Q: A methionine on a loop, flanked by strand and helix surfaces, marks this site on a DinI family protein from Pasteurellaceae. The binder is a nanobody, numbered sequentially along its chain rather than by an antibody scheme.

The target sequence is: MMQQSIDLALLKPQSIKEPQFLKAIAIVEEKLKQEYPNAIVRVRQSPSMSGLSVFGFGKNGRKEIEFFLENLFNDSYLFDEY

The starting nanobody is: QVQLQESGGGLVQAGGSLRLSCAASGRTFSRLDIGWFRQAPGKEREFVTAIQAIRGFTNYADSVKGRFTISRDNAKNTAYLQMNSLKPEDTAVYYCAGRPPFEDIDSPEYAYWGQGTQVTVSS

A model of the two together, with the target as the first chain:
Amino acid sequence: MMQQSIDLALLKPQSIKEPQFLKAIAIVEEKLKQEYPNAIVRVRQSPSMSGLSVFGFGKNGRKEIEFFLENLFNDSYLFDEY
Amino acid sequence: QVQLQESGGGLVQAGGSLRLSCAASGRTFSRLDIGWFRQAPGKEREFVTAIQAIRGFTNYADSVKGRFTISRDNAKNTAYLQMNSLKPEDTAVYYCAGRPPFEDIDSPEYAYWGQGTQVTVSS
């Protein structure tokens, strides 16, 4: 039986402090878990470049996840300081 | 696909300024991360700076922080590299490169590359 998984690595922008970035990527992970409750989701900081690996979603699943992420990242609150 | 073309290179004296442009063909420019790389004779190509499609976030190599500024104008499908306080060590061929977001985690390379523009900084 194929397990669904999403592995997202994100490069921290230099303009965002590390504690704020870690909070932001934790929110991304929770949003992905909410949208894809049967998937194993990992969102982590990348030291070099952002990347995405998706397994178990079929032919068009990657595109749908990319669209979801694009919309989420353009949310103005994701990287706001409190 | 996407074609990238650099312009604005040339000869400039140390302490001077130069502005490079990277023009993109195609409707997907606004969705690309744009990077600038450079290669001096006898050296490996090195990262200079990048600007993300997402929110315009930027990253700079330490050697250029405070002197170089990357920007983008999505309406003109163009990215810019403003280079101030130029040093002879900045002499190199400068390349514009493009990367779609969400590439495979194990594929760290930029997918699209320009032909390069020469920047020469005389002492």
């Amino acid at each position: 039986m194929m397990q669904q998984s999403i592995d997202l690595a994100l490069l921290k922008p230099q303009s965002i402090k590390e504690p704020q970035f870690l909070k932001a990527i934790a929110i991304v992970e929770e949003k992905l878990k909410q949208e894809y409750p049967n998937a194993i989701v990992r969102v982590r900081q990348s030291p070099s470049m952002s990347g995405l690996s998706v397994f178990g979603f079929g032919k068009n699943g990657r595109k749908e996840i990319e669209f979801f992420l694009e919309n989420l990242f353009n949310d103005s609150y994701l990287f706001d300081e409190y | 696909q996407v074609q990238l073309q650099e312009s604005g290179g040339g000869l400039v004296q140390a302490g001077g300024s130069l502005r490079l442009s990277c023009a993109a063909s195609g409707r997907t420019f606004s969705r690309l991360d744009i990077g600038w790389f450079r290669q001096a004779p006898g050296k490996e190509r090195e990262f200079v700076t990048a600007i993300q499609a997402i929110r315009g976030f930027t990253n700079y190599a330490d050697s250029v922080k405070g002197r170089f500024t990357i920007s983008r104008d999505n309406a003109k499908n163009t990215a810019y590299l403003q280079m101030n306080s130029l040093k002879p060590e900045d002499t190199a061929v400068y390349y514009c490169a493009g990367r779609p977001p969400f590439e495979d985690i194990d594929s760290p390379e930029y997918a699209y590359w320009g032909q390069g523009t020469q920047v020469t900084v005389s002492s």

How are its variants compared?

A: Each is set against the template, the best design so far. The structures, and the verdicts on whether binding improves, weakens or holds, are computed rather than measured.

Q: What does R55K do in the binder's CDR2?

A: It is predicted to be neutral, so the template stays. R55 hydrogen-bonds to the backbone of target D75 and rests against S76, while lysine bonds to the S76 backbone. One long, positive side chain seems able to replace the other.

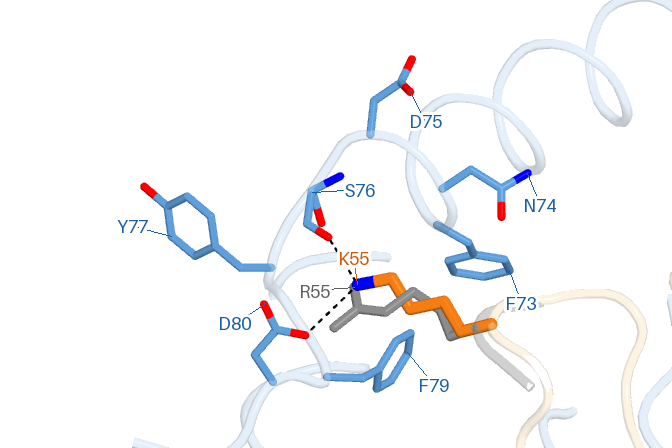
R55K near target D75 and S76, with the old side chain gray, the new one orange and target residues blue. Only one of the repeated predictions is pictured each time, with dashes for its possible hydrogen bonds; the text goes by what most predictions agree on, which may be fewer bonds.

Q: And F102L, in CDR3?

A: The prediction is neutral, and phenylalanine stays. Its ring lies against target L52, E66, L69, E70 and F73. Leucine keeps only L69 and the backbone hydrogen bond to target R62, and binder R55 stops leaning on target S76. The contacts do not explain why these losses cost so little.

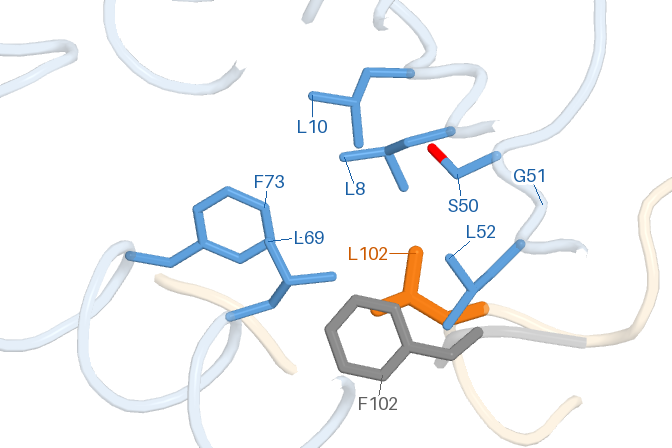
F102L among target L52, L69 and F73.

Q: What about R55G?

A: This mutation is predicted to be strongly deleterious. Glycine removes the side chain that reaches target D75 and S76, and the variant cannot be placed reliably. Since lysine is tolerated, length or positive charge may matter, though glycine could also loosen the loop.

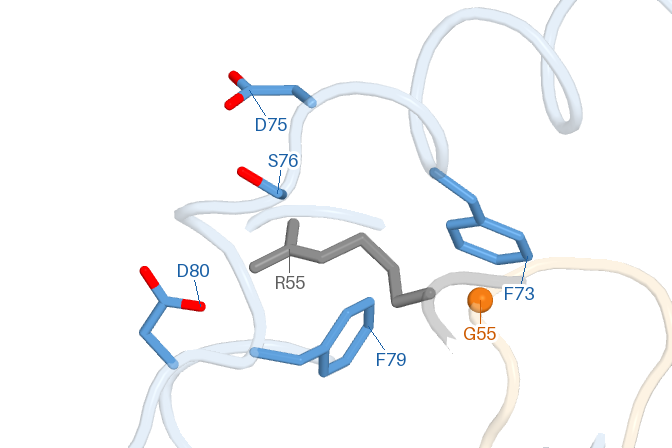
R55G with target D75, S76 and D80.

Q: How does F57W fare in CDR2?

A: It is predicted to be beneficial and becomes the template. Tryptophan keeps phenylalanine's contacts with target P13, I16 and F79 and also reaches F21, suggesting that the larger ring fills this hydrophobic patch better. Binder Q52 gains hydrogen bonds to target S50 and the L11 backbone, and binder R55 gains one to the target's F73 backbone. Binder F102 loses contact with target E70.

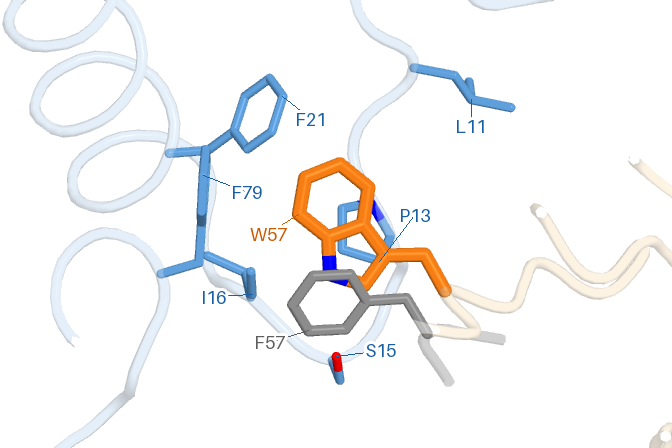
F57W beside target P13, I16, F21 and F79.

Q: What does F102L do with W57 in place?

A: Here it is predicted to be beneficial, and it is carried forward. In this template, phenylalanine touches target L8, L52, L69 and F73. Leucine sits against target S50 and G51 instead, keeping the backbone bond to R62. The same mutation is neutral in the starting design, so its value appears to depend on how W57 seats the binder.

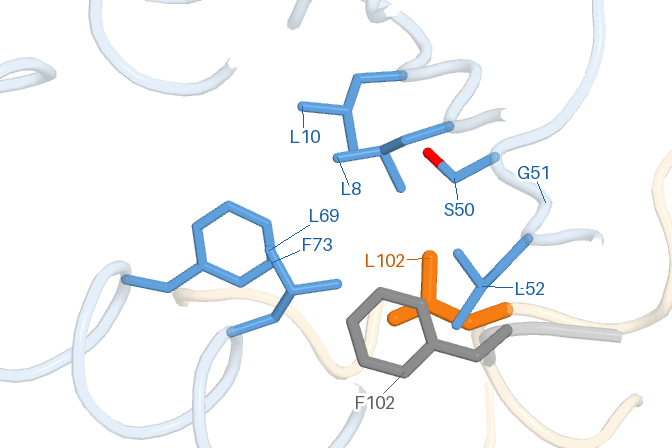
F102L with target S50, G51, L52 and L69.

Q: What follows from R31E in CDR1?

A: The predicted effect is strongly deleterious. R31 forms a salt bridge with target E70 in the starting design but only grazes it in this template. Glutamate finds no lasting partner, the binder shifts, and its R55 loses a hydrogen bond to the target's S76 backbone. Repulsion from target E70 is a plausible cause.

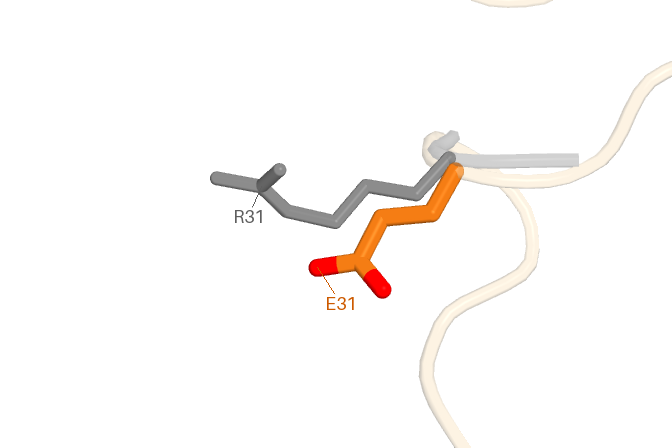
R31E, with the old binder overlaid on the new pose and no target residue near enough to draw.

Q: And Q52I in CDR2?

A: It is also predicted to be strongly deleterious. Glutamine's hydrogen bonds to target S50 and the L11 backbone give way to nonpolar contact with L11 and M49. Binder D33 and F47 gain contacts, but binder R55 and N59 lose bonds to the target backbone, and L102 leaves target G51. The position seems to need a polar side chain that isoleucine's packing cannot replace.

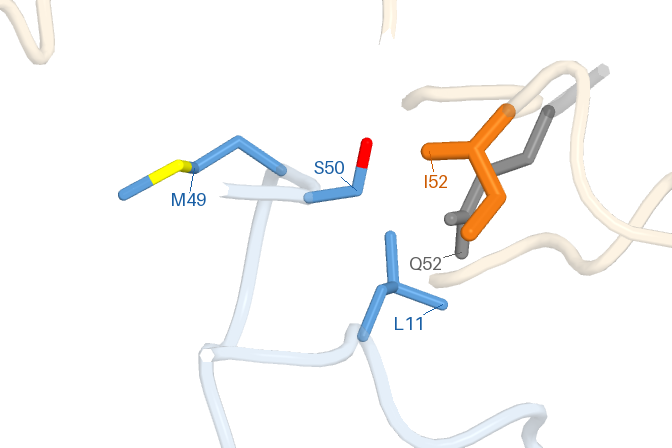
Q52I next to target L11, M49 and S50.

Q: What happens when I54L, T58A and R99Y come together?

A: The combination is predicted to be strongly deleterious. In the template, I54 touches target F73, T58 pairs backbone to backbone with target Q14, and R99 lies against target M49 while bonding to the S50 backbone. The variant has no trustworthy placement, and no single mutation can be blamed.

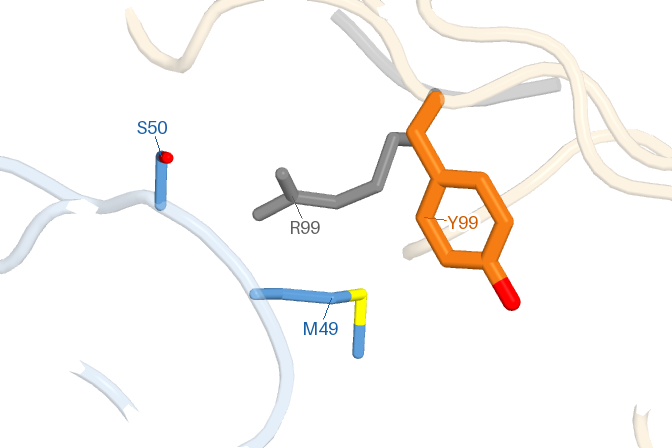
R99Y near target M49 and S50, with the variant overlaid on the earlier design's pose.

Q: How about E103H in CDR3?

A: It is predicted to be deleterious. Both residues make the same backbone hydrogen bond with target L52, but binder L102 loses target S50 and G51, and binder I105 loses target A9. Glutamate may therefore help indirectly, by holding its neighbours in position.

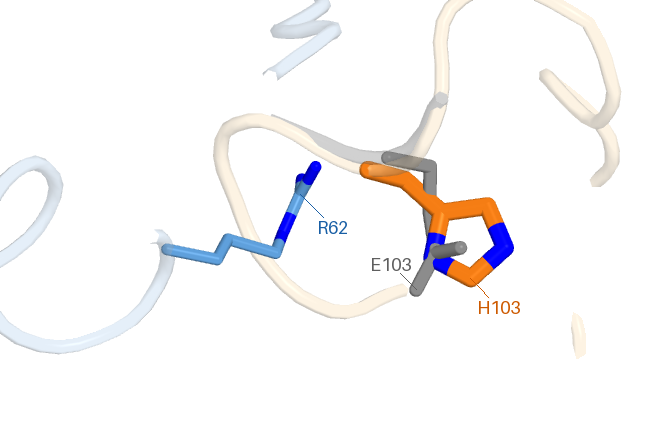
E103H beside target R62.

Q: What does L102Y do?

A: Tyrosine is predicted to be deleterious. It keeps the backbone bond to target R62 but exchanges S50 and G51 for L52, E66 and L69. With W57 present, both aromatic residues trail leucine, which may fit better against the target's small serine and glycine.

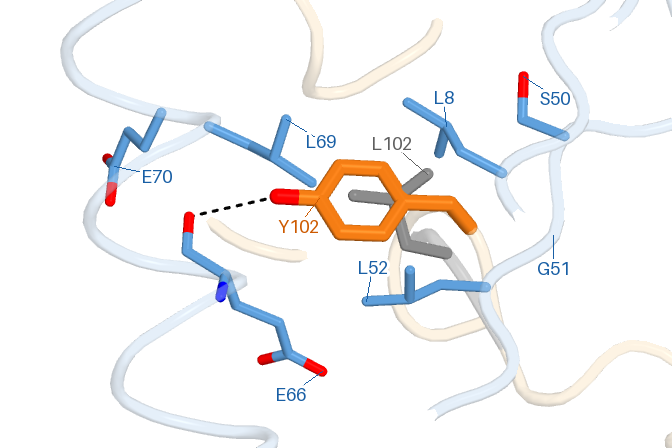
L102Y among target S50, G51, L52, E66 and L69.

Q: Further along CDR3, what about I105S?

A: A deleterious effect is predicted. Isoleucine covers target strand residues D7, A9, G51 and L52, and its backbone bonds to S53. Serine also bonds to S53 but no longer reaches D7 or A9, probably because it offers too little nonpolar surface.

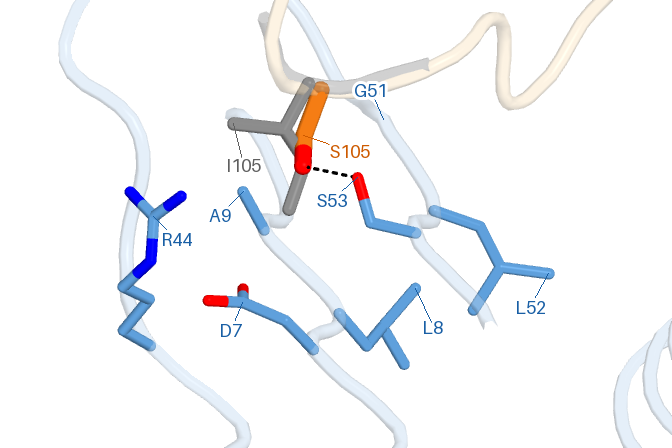
I105S with target D7, A9, G51, L52 and S53.

Q: And R99W?

A: This variant is predicted to be strongly deleterious, with no dependable bound arrangement. Arginine offers a flexible stem to target M49 and a hydrogen-bonding tip to the S50 backbone. A bulky, rigid ring may be unable to do both.

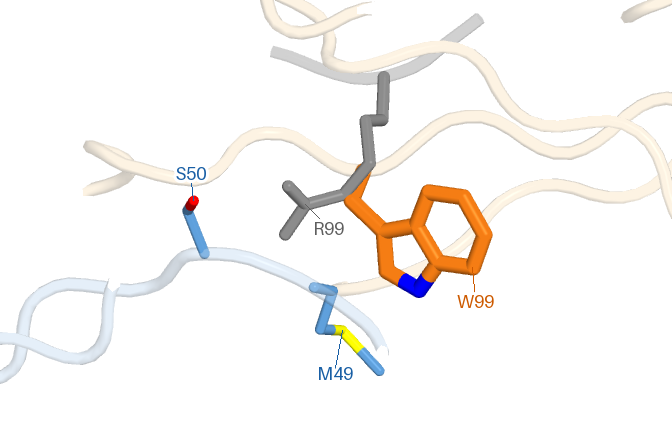
R99W beside target M49 and S50.

Q: How does I105F compare with the template?

A: It is predicted to be deleterious. Phenylalanine keeps isoleucine's packing partners and adds target S53, but the backbone bond to S53 disappears. Binder D104 also loses its bond to S53, and L102 leaves target G51, although binder R55 gains a bond to the target's D75 backbone. The ring may crowd the loop out of its hydrogen bonds.

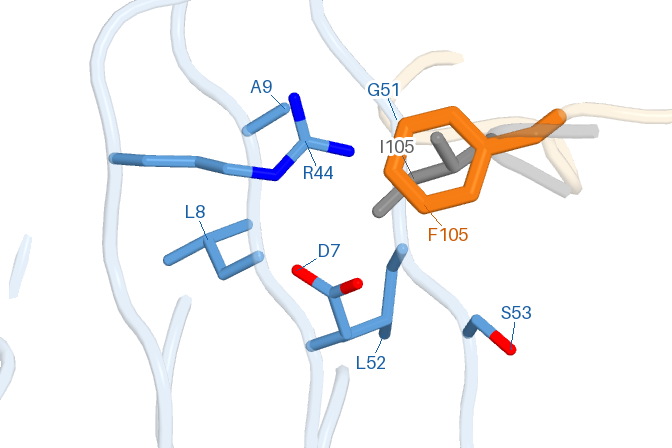
I105F with target D7, A9, G51, L52 and S53.

Q: What comes of R99N?

A: Asparagine is predicted to be strongly deleterious. It only brushes target M49 and lacks arginine's bond to the S50 backbone, while binder L102 loses target S50 and G51. Taken with tryptophan, this suggests that neither polarity nor bulk alone replaces arginine.

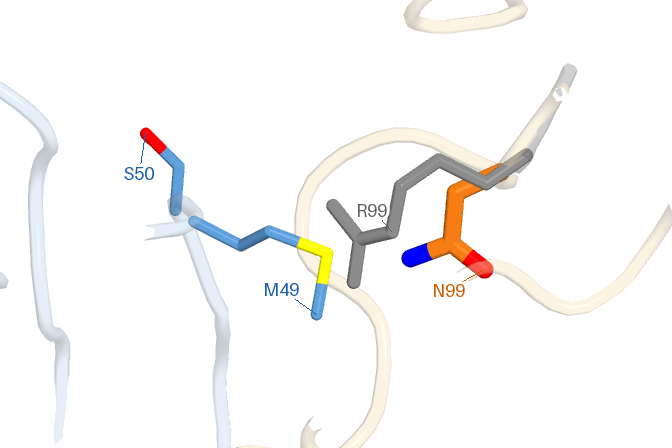
R99N beside target M49 and S50.

Q: What about T58Q, P101S and E109Y together?

A: The set is predicted to be beneficial, and all three enter the template. Binder position 58 keeps its backbone pairing with target Q14, 101 still has no stable target contact, and 109 still only skims target M49. These contacts do not explain the gain, and no single mutation can take the credit.

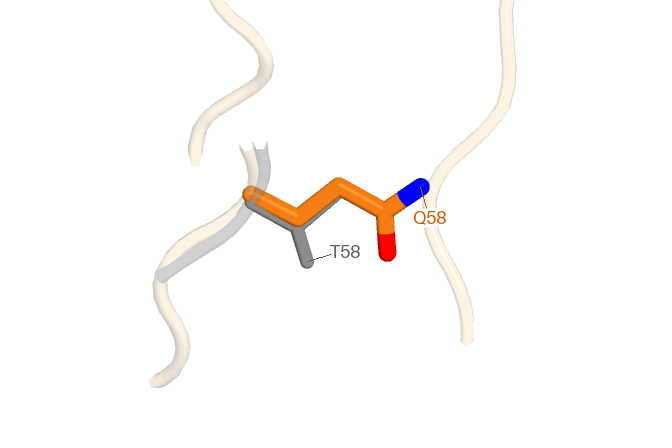
T58Q, with no target residue near enough to draw.

Q: And I105R on that template?

A: It is predicted to be strongly deleterious. The binder adopts a different pose, in which arginine abandons isoleucine's strand contacts, bonds to the backbones of target F73 and S76, and forms a salt bridge with D80. A long, charged side chain probably suits the original patch poorly, and the new bonds do not appear to compensate.

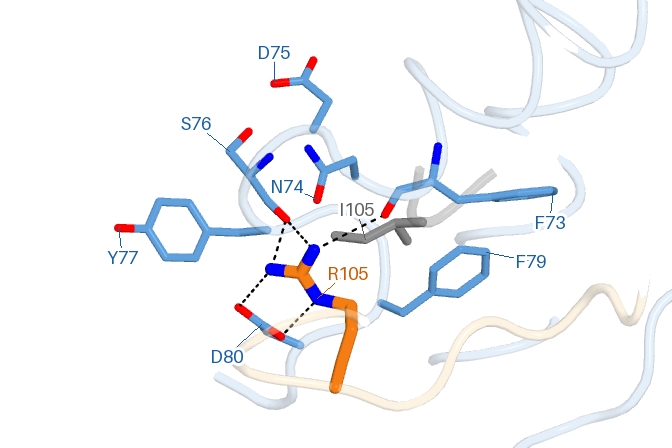
I105R near target F73, S76 and D80, with the old binder overlaid on the new pose.

Q: Which design comes out best overall?

A: The one carrying F57W, T58Q, P101S, F102L and E109Y. It is predicted to bind far better than the start, and its interface is modelled with confidence.

Its sequence is: QVQLQESGGGLVQAGGSLRLSCAASGRTFSRLDIGWFRQAPGKEREFVTAIQAIRGWQNYADSVKGRFTISRDNAKNTAYLQMNSLKPEDTAVYYCAGRPSLEDIDSPYYAYWGQGTQVTVSS

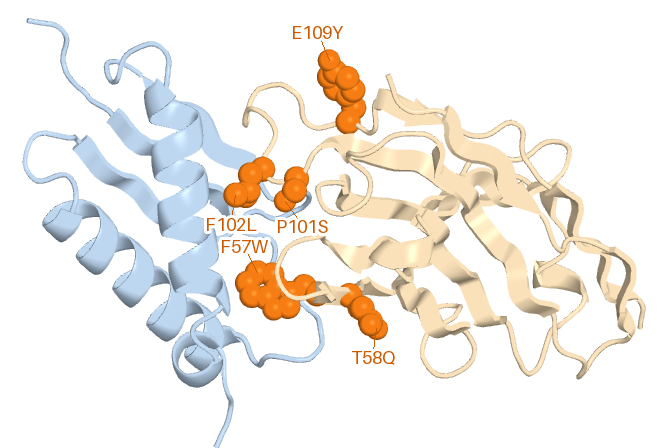
The whole final complex, with the target pale blue, the binder pale orange and side chains that differ from the start as orange spheres.

Q: So what does this target want from a binder?

A: The predictions favor an interface carried by CDR2 and CDR3. In CDR2, they favor tryptophan at 57 against target P13, F21 and F79, glutamine at 52 bonding to target L11 and S50, and a long, positive residue at 55, where arginine ends up paired with target D80. Binder I54 touches target F73, and binder residues 58 to 60 hydrogen-bond along the target loop at K12 and Q14.

In CDR3, they favor arginine at 99 against target M49 and S50, leucine at 102 once W57 is present, glutamate at 103, and the medium-sized, nonpolar isoleucine at 105 on the target's strands. Q58, S101 and Y109 are supported only as a group.

They disfavor glutamate at binder position 31, isoleucine at 52, glycine at 55, tryptophan or asparagine at 99, aromatics at 102 alongside W57, histidine at 103, and small polar, aromatic or positive replacements at 105.